The target was the FMN-binding protein MioC.

Target sequence: MYTFEIIVGTTLGSAEYVADHLAEKLIDQGFKVNIHLDPNLASLPIDHNHPWIICTATHGAGDYPDNIAPLALQLQQTTPNLSRVKYAVIALGSKSYDQFCNAGHMIDRQLAKLNANKVSKTLEICTLETPIPEDAIDDWYPEWANNWL

Starting minibinder sequence: MKKEILRELRKHHREFRKEIRKEIKEAKKEDKEKYEKLVEYMLEVRKFNEEIYELIKEASEDKQEKIKKALRSYRIGDLKRAKEVVKIIKKFLQ

Folding the sequences together gives this model.
């Protein structure tokens, strides 16, 4: 039975609302969920039973939000072997910026460099097109859950 | 302190967001005009709070007490006050 580690990168809680909503769906299906609002590498399990779900907004023109930037730096500096980690990415952004969902794509590339195992296509959520971004979880979750849960 | 101010702003915005989402979901089923107005309102509140958040991040430590004072009367969702708060904090940064 999986315990999901939802790793949140947010400005003013937008990714947190998405993470809360996803956690509710996972808990309703009988899984355990931990939400990391100030993620730190030392606190994250590196094993097959604790898949990571990265749920991050993009700050400004393409940067990590403040609360996930330290984790991204830790991954870059310490280069852990994440071959035991399964992961998925939920990226929030705005198509009004040139670098749409860039923080989600940057962390995706970083995890891939560290041998983590991506289990699904990145969900991109445009906050201009989906003003209630957690609603995108309702549309996405059934197929996603069926494919790898 | 700056981190505490940002944490409180984020917490109160999250509470506002949860409440307005309930109203928006109900309106979506029953009242298209109310739905559209609530979405526009929510987005405008977010826009000003993001600007306030960024201004607080840019502020030096010696500005923190003045920023706290400006935020005392600010309730999340009060767009008129949010606009005033943005102007006040921008003056502190000049």
């Amino acid at each position: 039975m999986y315990t999901f580690e939802i790793i949140v990168g947010t400005t003013l809680g937008s990714a947190e609302y998405v993470a809360d909503h996803l956690a509710e769906k996972l808990i309703d299906q009988g899984f355990k969920v931990n939400i990391h609002l100030d993620p730190n590498l030392a606190s994250l399990p590196i094993d097959h039973n604790h898949p990571w779900i990265i749920c991050t907004a993009t700050h400004g023109a393409g940067d990590y939000p403040d609360n996930i930037a330290p984790l991204a730096l830790q991954l870059q500096q310490t280069t852990p072997n994440l071959s035991r980690v399964k992961y998925a990415v939920i990226a929030l952004g705005s198509k009004s910026y040139d670098q749409f969902c860039n923080a989600g794509h940057m962390i995706d590339r970083q995890l891939a460099k560290l041998n983590a195992n991506k289990v699904s296509k990145t969900l991109e959520i445009c906050t201009l097109e989906t003003p209630i971004p957690e609603d995108a979880i309702d549309d996405w979750y059934p197929e996603w859950a069926n494919n790898w849960l | 302190m700056k981190k505490e101010i940002l944490r409180e702003l984020r917490k109160h915005h999250r509470e506002f967001r949860k409440e307005i989402r309930k109203e928006i979901k109900e309106a979506k089923k029953e009242d298209k005009e109310k739905y559209e107005k609530l979405v526009e309102y929510m987005l405008e509140v977010r826009k000003f709070n993001e600007e306030i958040y960024e201004l607080i991040k840019e502020a030096s430590e010696d500005k923190q007490e003045k920023i706290k004072k400006a935020l005392r009367s600010y309730r999340i969702g009060d767009l008129k006050r949010a606009k005033e708060v943005v102007k006040i904090i921008k003056k502190f940064l000049q």

All structures and effects described here were predicted computationally, and none was measured in an experiment.

Step 1 introduced R10E into helix 1 of the binder, where Arg10 had rested against target Leu12. The predicted effect was neutral for binding, and the starting design remained the incumbent. Glu10 only grazed Leu12, and binder Arg21 lost its salt bridge to target Asp135. Neither interaction therefore seemed essential in this design.

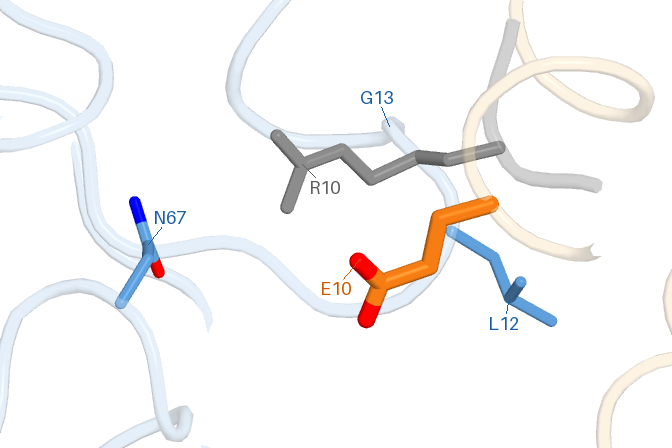
R10E is shown with the old side chain in gray, the new one in orange, and target Leu12, Gly13 and Asn67 in blue. Dashes in these pictures mark polar contacts in a single prediction; only those that persist from model to model count as bonds in the text.

Step 2 made the substitution L43A in helix 2, at a leucine with no lasting target contact. With L43A in place, the target was predicted to be engaged about as well as by the incumbent, which was retained. Ala43 also made no regular contact, although binder Arg14 gained a backbone hydrogen bond with target Tyr17. The leucine side chain apparently contributed little.

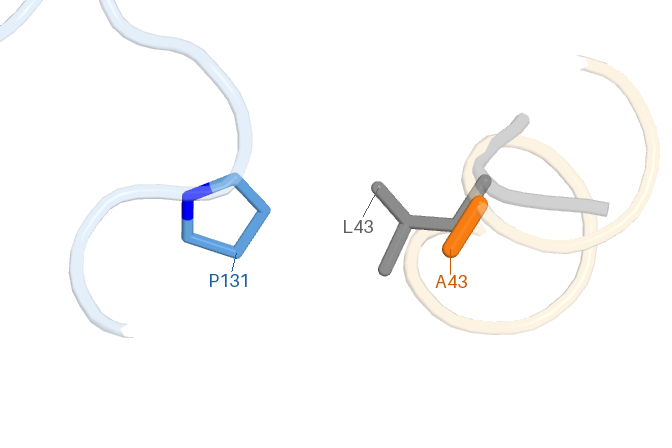
L43A is shown with target Pro131.

Step 3 combined K25R in helix 1 with L43Y in helix 2. Lys25 had formed a salt bridge with target Asp135, whereas Leu43 had no stable partner on the target. With both substitutions, the binder was expected to bind more tightly, and it became the incumbent. Arg25 preserved the salt bridge, while Tyr43 lay against target Pro131 and hydrogen-bonded to the backbone of target Thr127. Elsewhere in the binder, Arg14 gained a backbone hydrogen bond with target Tyr17, and Arg21 lost its bridge to Asp135. Tyrosine's longer reach and hydroxyl group offered a plausible explanation, but neither substitution was tested alone.

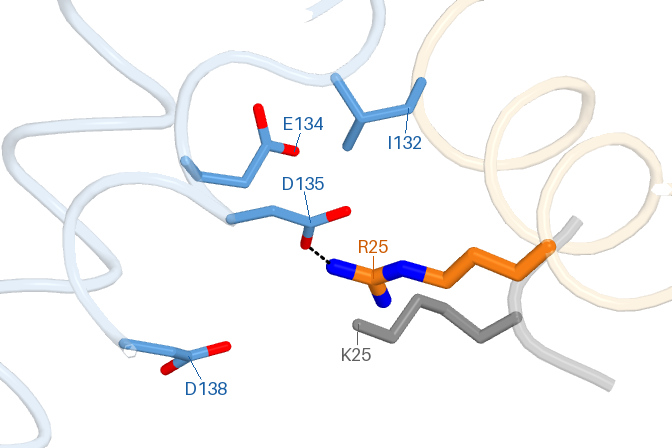
K25R is shown with target Ile132, Glu134, Asp135 and Asp138.

Step 4 placed L9I and K18D in helix 1. Leu9 had packed against target Leu12, and Lys18 had brushed target Tyr17. Set against the incumbent, the variant was modelled as a roughly equivalent binder and was not kept. Ile9 scarcely reached Leu12, and Asp18 made no persistent contact. The hydrogen bonds from binder Arg14 to target Tyr17 and from binder Tyr53 to target Asp66 also disappeared, suggesting that the interface could tolerate some loosening at these sites.

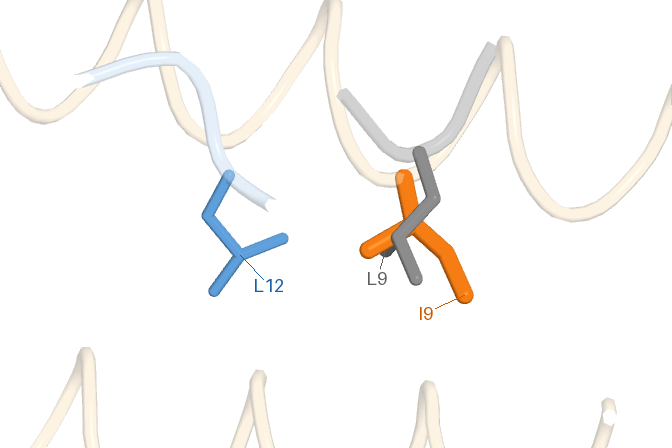
L9I is shown with target Leu12.

Step 5 paired R7Q with R21L, both in helix 1. Arg7 had no regular target contact, but Arg21 had lain against target Ile132 and formed a salt bridge with target Glu134. Bearing these substitutions, the binder was predicted to bind less strongly, so the incumbent stood. Leu21 still met Ile132 but could not pair with the carboxylate. Binder Arg10 gained a salt bridge to target Glu16, and binder His13 gained packing and a hydrogen bond with target Tyr17. Meanwhile, the binder lost the hydrogen bonds from Arg14 to target Tyr17 and from Tyr43 to target Thr127, along with Met42's contact with target Pro131. Removal of the charge at position 21 was the likeliest cause, although it was not isolated.

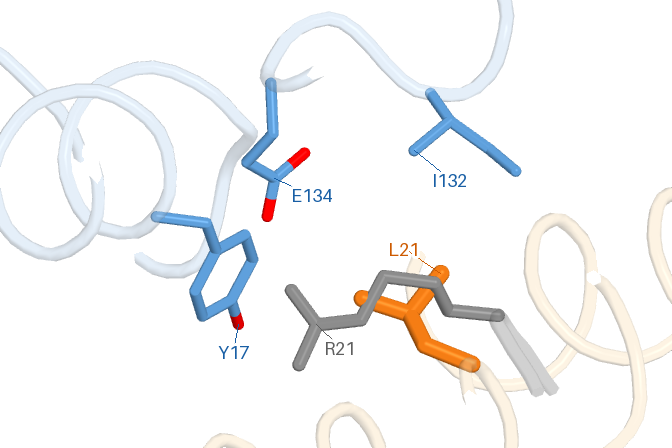
R21L is shown with target Tyr17, Ile132 and Glu134.

Step 6 introduced K18E in helix 1 and V39G in helix 2. Lys18 had lightly touched target Tyr17, and Val39 had sat against target Pro131. The pair was expected to raise affinity for the target and was carried forward. Glu18 had no stable contact, and Gly39 only skimmed target Leu128 and Pro131. However, binder Ile24 and Tyr35 now packed against Pro131, and binder Tyr43 against target Ser94. Binder Leu9 lost its contact with target Leu12, and binder Arg14 its polar links to target Glu16 and Tyr17. Removing the valine may have let neighboring side chains settle around the proline, though the charge reversal could also have contributed.

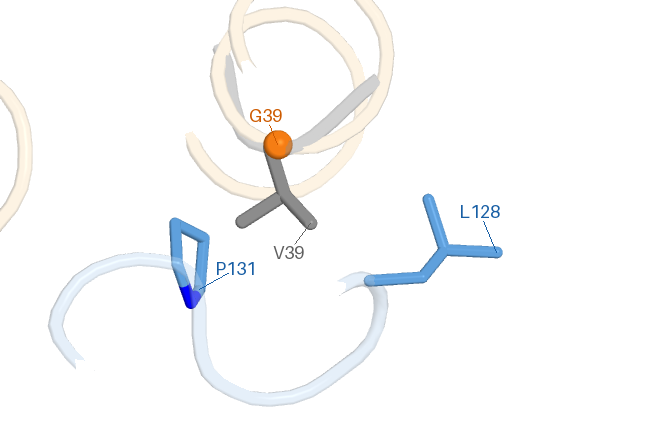
V39G is shown with target Leu128 and Pro131, with the old binder superimposed on the new pose.

Step 7 shortened an acidic side chain in helix 2 through E54D. Glu54 had both packed against and hydrogen-bonded to target His59. The computed effect was favorable for binding, and the variant became the incumbent. Asp54 kept the hydrogen bond without the packing. No new contact explained the gain, but a shorter, less flexible side chain may have presented its carboxylate to the histidine at lower conformational cost.

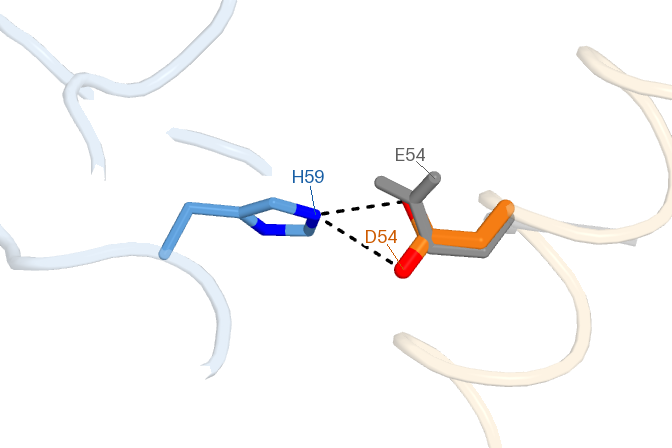
E54D is shown with target His59.

Step 8 tested I89V in helix 4, where Ile89 had no sustained contact with the target. With I89V in place, predicted engagement of the target was poorer than with the incumbent, and the substitution was dropped. Val89 also lay outside the interface, so the contacts did not explain the result. Loss of a methyl group might have loosened the binder's own packing.

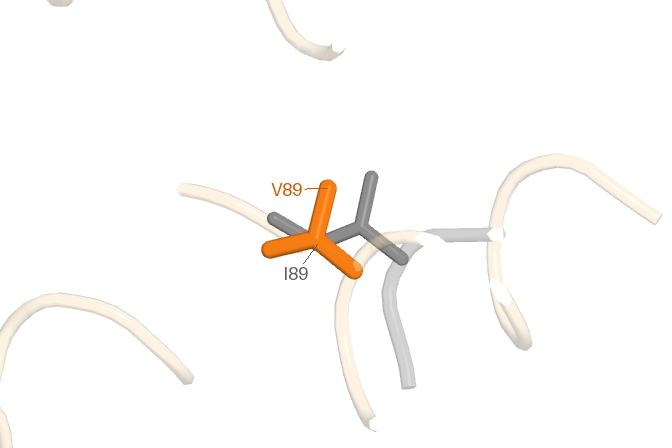
I89V is shown, with no target residue near enough to draw.

Step 9 combined K29G in helix 1 with E36K in helix 2, at residues that had not consistently touched the target. With these changes, the binder was expected to bind less tightly, and the incumbent was retained. Neither new residue engaged the target. The decline came despite new binder contacts: a hydrogen bond from Glu18 to target Tyr17, a salt bridge from Lys28 to target Asp135, and packing of Met42 against target Pro131. Glycine may have destabilized the helix, or the charge reversal may have been unfavorable.

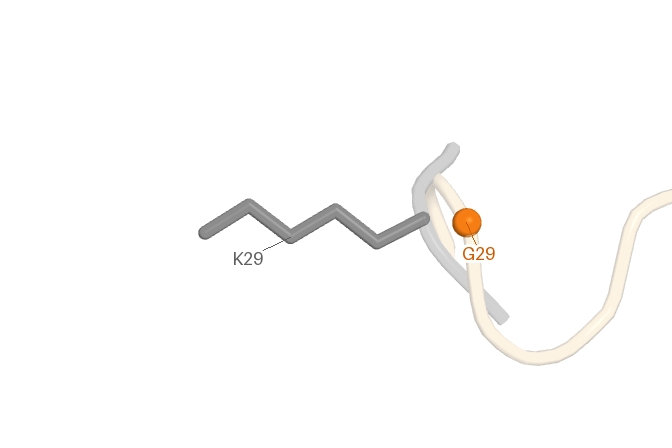
K29G is shown, with no target residue within drawing range.

Step 10 made the substitution Q64L in helix 3, where Gln64 had lain away from the target. Compared with the incumbent, the variant was predicted to be about as good a binder and was not adopted. Leu64 likewise stayed clear of the target, although binder Met42 gained packing against target Pro131. Added hydrophobicity at this remote site seemed to offer nothing.

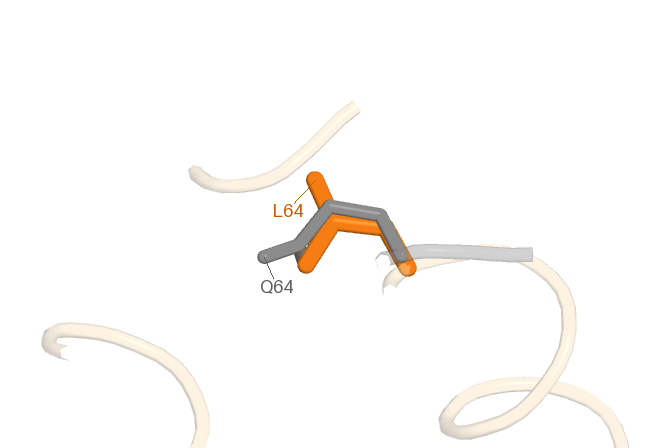
Q64L is shown, with no target residue close enough to include.

Step 11 introduced Y35I in helix 2, replacing a tyrosine that had rested against target Pro131. Bearing this substitution, the binder bound less strongly in the prediction, and Tyr35 was kept. Ile35 made only glancing contact with the proline. Aromatic rings pack well against proline rings, and the shorter, branched isoleucine probably could not supply the same reach or flat surface.

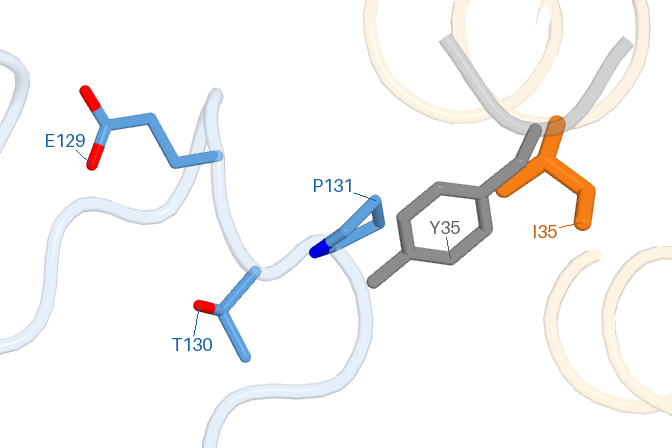
Y35I is shown with target Glu129, Thr130 and Pro131.

Step 12 placed E40M and M42G in helix 2. Glu40 had been in marginal contact with target Leu128, as had Met42 with target Pro131. Together the substitutions were expected to lower affinity, and they were discarded. Met40 packed against Leu128, while Gly42 had no lasting contact. Binder Glu18 gained packing and a hydrogen bond with target Tyr17, and binder Arg25 came to lie against target Ile132. A cavity or added helix flexibility from Gly42 may have outweighed these gains, but the step did not separate the two changes.

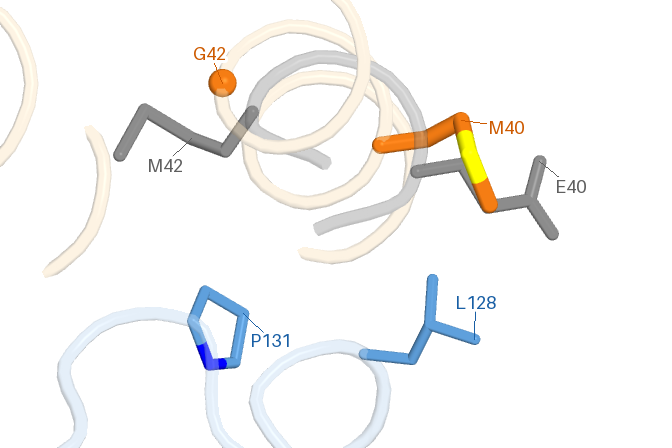
E40M and M42G are shown with target Leu128 and Pro131.

Step 13 paired G77K, in a loop, with K91E in helix 4. Neither original residue had a stable target contact. The modelled effect was unfavorable for binding, leaving the incumbent unchanged. Both new residues stayed off the interface, and renewed packing of binder Leu9 against target Leu12 did not account for the decline. One possibility was that the loop needed a backbone conformation more accessible to glycine.

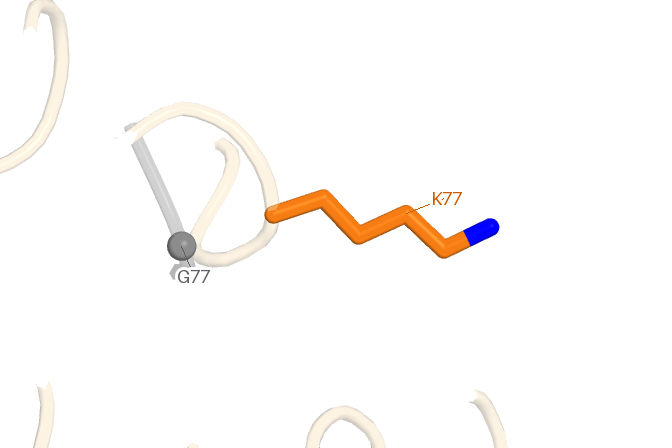
G77K is shown, with the target too distant to draw.

Step 14 combined K11R in helix 1 with I89V in helix 4, again at positions without regular target contacts. With the pair in place, the target was predicted to be engaged less well than by the incumbent, and neither change was kept. Arg11 and Val89 formed no lasting contacts either. Because I89V alone had been unfavorable in step 8, it could have sufficed here, and the effect of K11R remained unresolved.

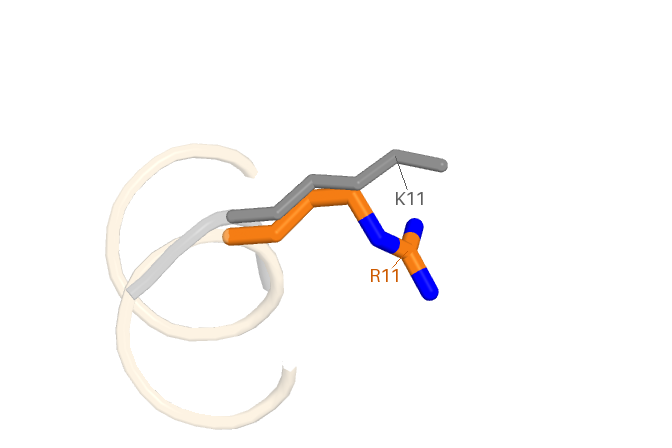
K11R is shown, with no target residue near enough to appear.

Step 15 introduced E40M and N49S in helix 2. Glu40 had grazed target Leu128, and Asn49 had packed against target Leu12. With these substitutions, the binder was expected to bind about as tightly as before, so the incumbent stayed. Met40 settled against Leu128, Ser49 maintained the Leu12 contact, and binder Met42 gained packing with target Pro131. The apparent tolerance of Met40 pointed toward M42G as the liability in step 12, although offsetting effects here could not be excluded.

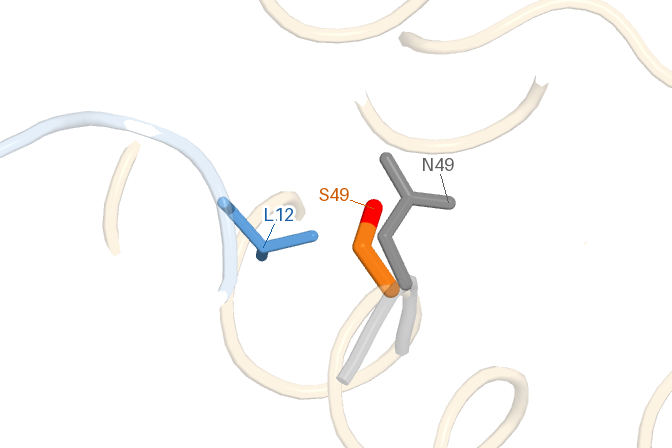
N49S is shown with target Leu12.

Step 16 joined I5V in helix 1 to R46Q in helix 2. Ile5 had no persistent target contact, whereas Arg46 had packed against and hydrogen-bonded to target Thr127. Set against the incumbent, the variant was a weaker predicted binder and was set aside. Val5 remained off the interface, and Gln46 only brushed target Leu12, Ser14 and Thr127. Binder Leu9 and Met42 gained packing with target Leu12 and Pro131, respectively, and binder Tyr43 hydrogen-bonded to target Ser94. These additions probably failed to replace arginine's long-reaching hydrogen bond, though I5V might also have disturbed the fold.

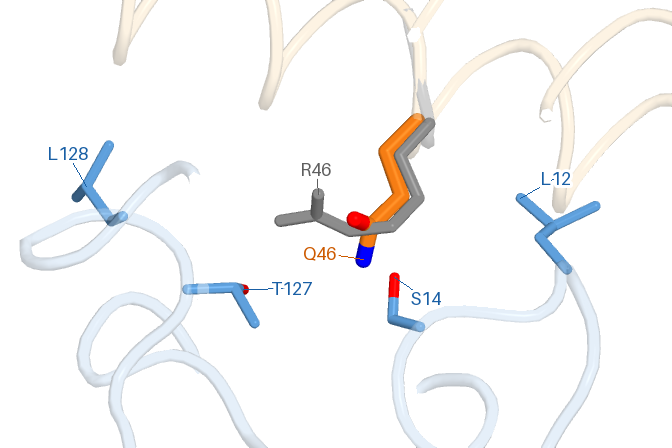
R46Q is shown with target Leu12, Ser14, Thr127 and Leu128.

Step 17 combined K29G in helix 1 with K37A in helix 2, removing lysines that had no steady partners on the target. The substitutions were expected to reduce affinity and were not carried forward. Neither new residue engaged the target, so the contacts gave no explanation. Both variants containing K29G had fared worse, consistent with a cost of glycine in this helix, although it was never tested alone.

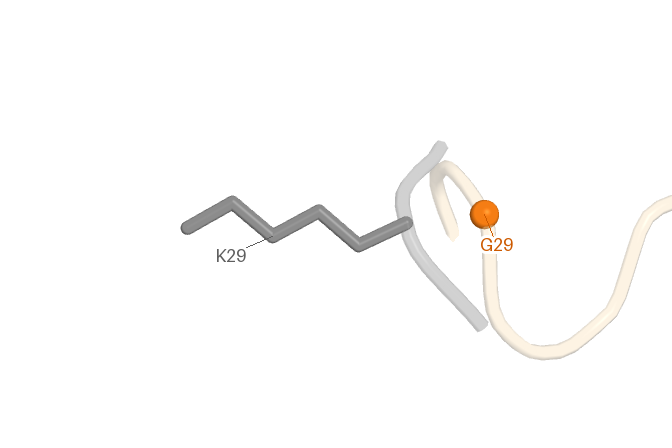
K29G is shown, with no target residue close enough to draw.

The best design overall was the incumbent established in step 7, carrying K18E, K25R, V39G, L43Y and E54D. It was predicted to bind far better than the starting design, and its interface was modelled with confidence.

Final sequence: MKKEILRELRKHHREFREEIRKEIREAKKEDKEKYEKLGEYMYEVRKFNEEIYDLIKEASEDKQEKIKKALRSYRIGDLKRAKEVVKIIKKFLQ

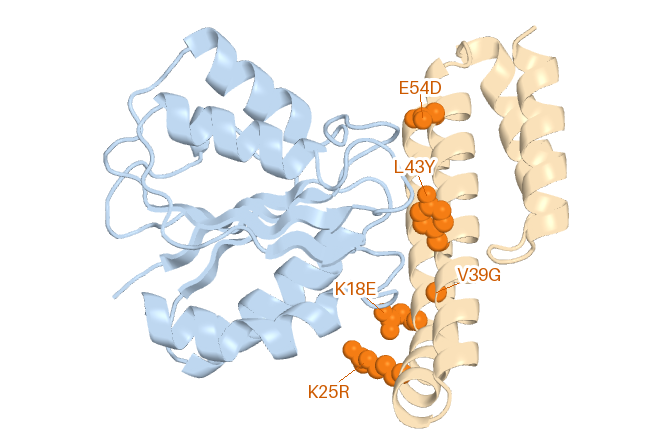
The whole final complex is shown with the target in pale blue, the binder in pale orange, and side chains that differ from the start as orange spheres.

The predictions favored a binder that met MioC through helices 1 and 2. Along helix 1, long cationic side chains suited the target's acidic patch: binder Arg17 and Arg21 paired with target Glu134, and binder Arg25 with target Asp135. Arginines also supplied packing, with binder Arg14 and Arg17 against target Tyr17 and Arg21 against target Ile132. Around target Pro131, the favored binder arrangement combined aliphatic Ile24 and aromatic Tyr35 with glycine at position 39. Long hydrogen-bonding side chains served nearby, where binder Tyr43 finally bonded to target Ser96 and lay against target Leu128, and binder Arg46 held target Thr127.

Elsewhere, binder Arg10, His13, Asn49 and Glu50 surrounded target Leu12, although changes at positions 10 and 49 appeared tolerated. A short acidic residue at binder position 54 was preferred opposite target His59, while binder Tyr53 and Lys57 gave target Asp66 a hydrogen bond and a complementary charge.

The predictions disfavored isoleucine at binder position 35, valine at 89, and paired substitutions that removed Arg21 or Arg46, put glycine at 29 or 42, or replaced the loop's Gly77. Extra contacts alone did not ensure better predicted binding, and residues away from the target appeared to matter as well, possibly by supporting the binder's fold.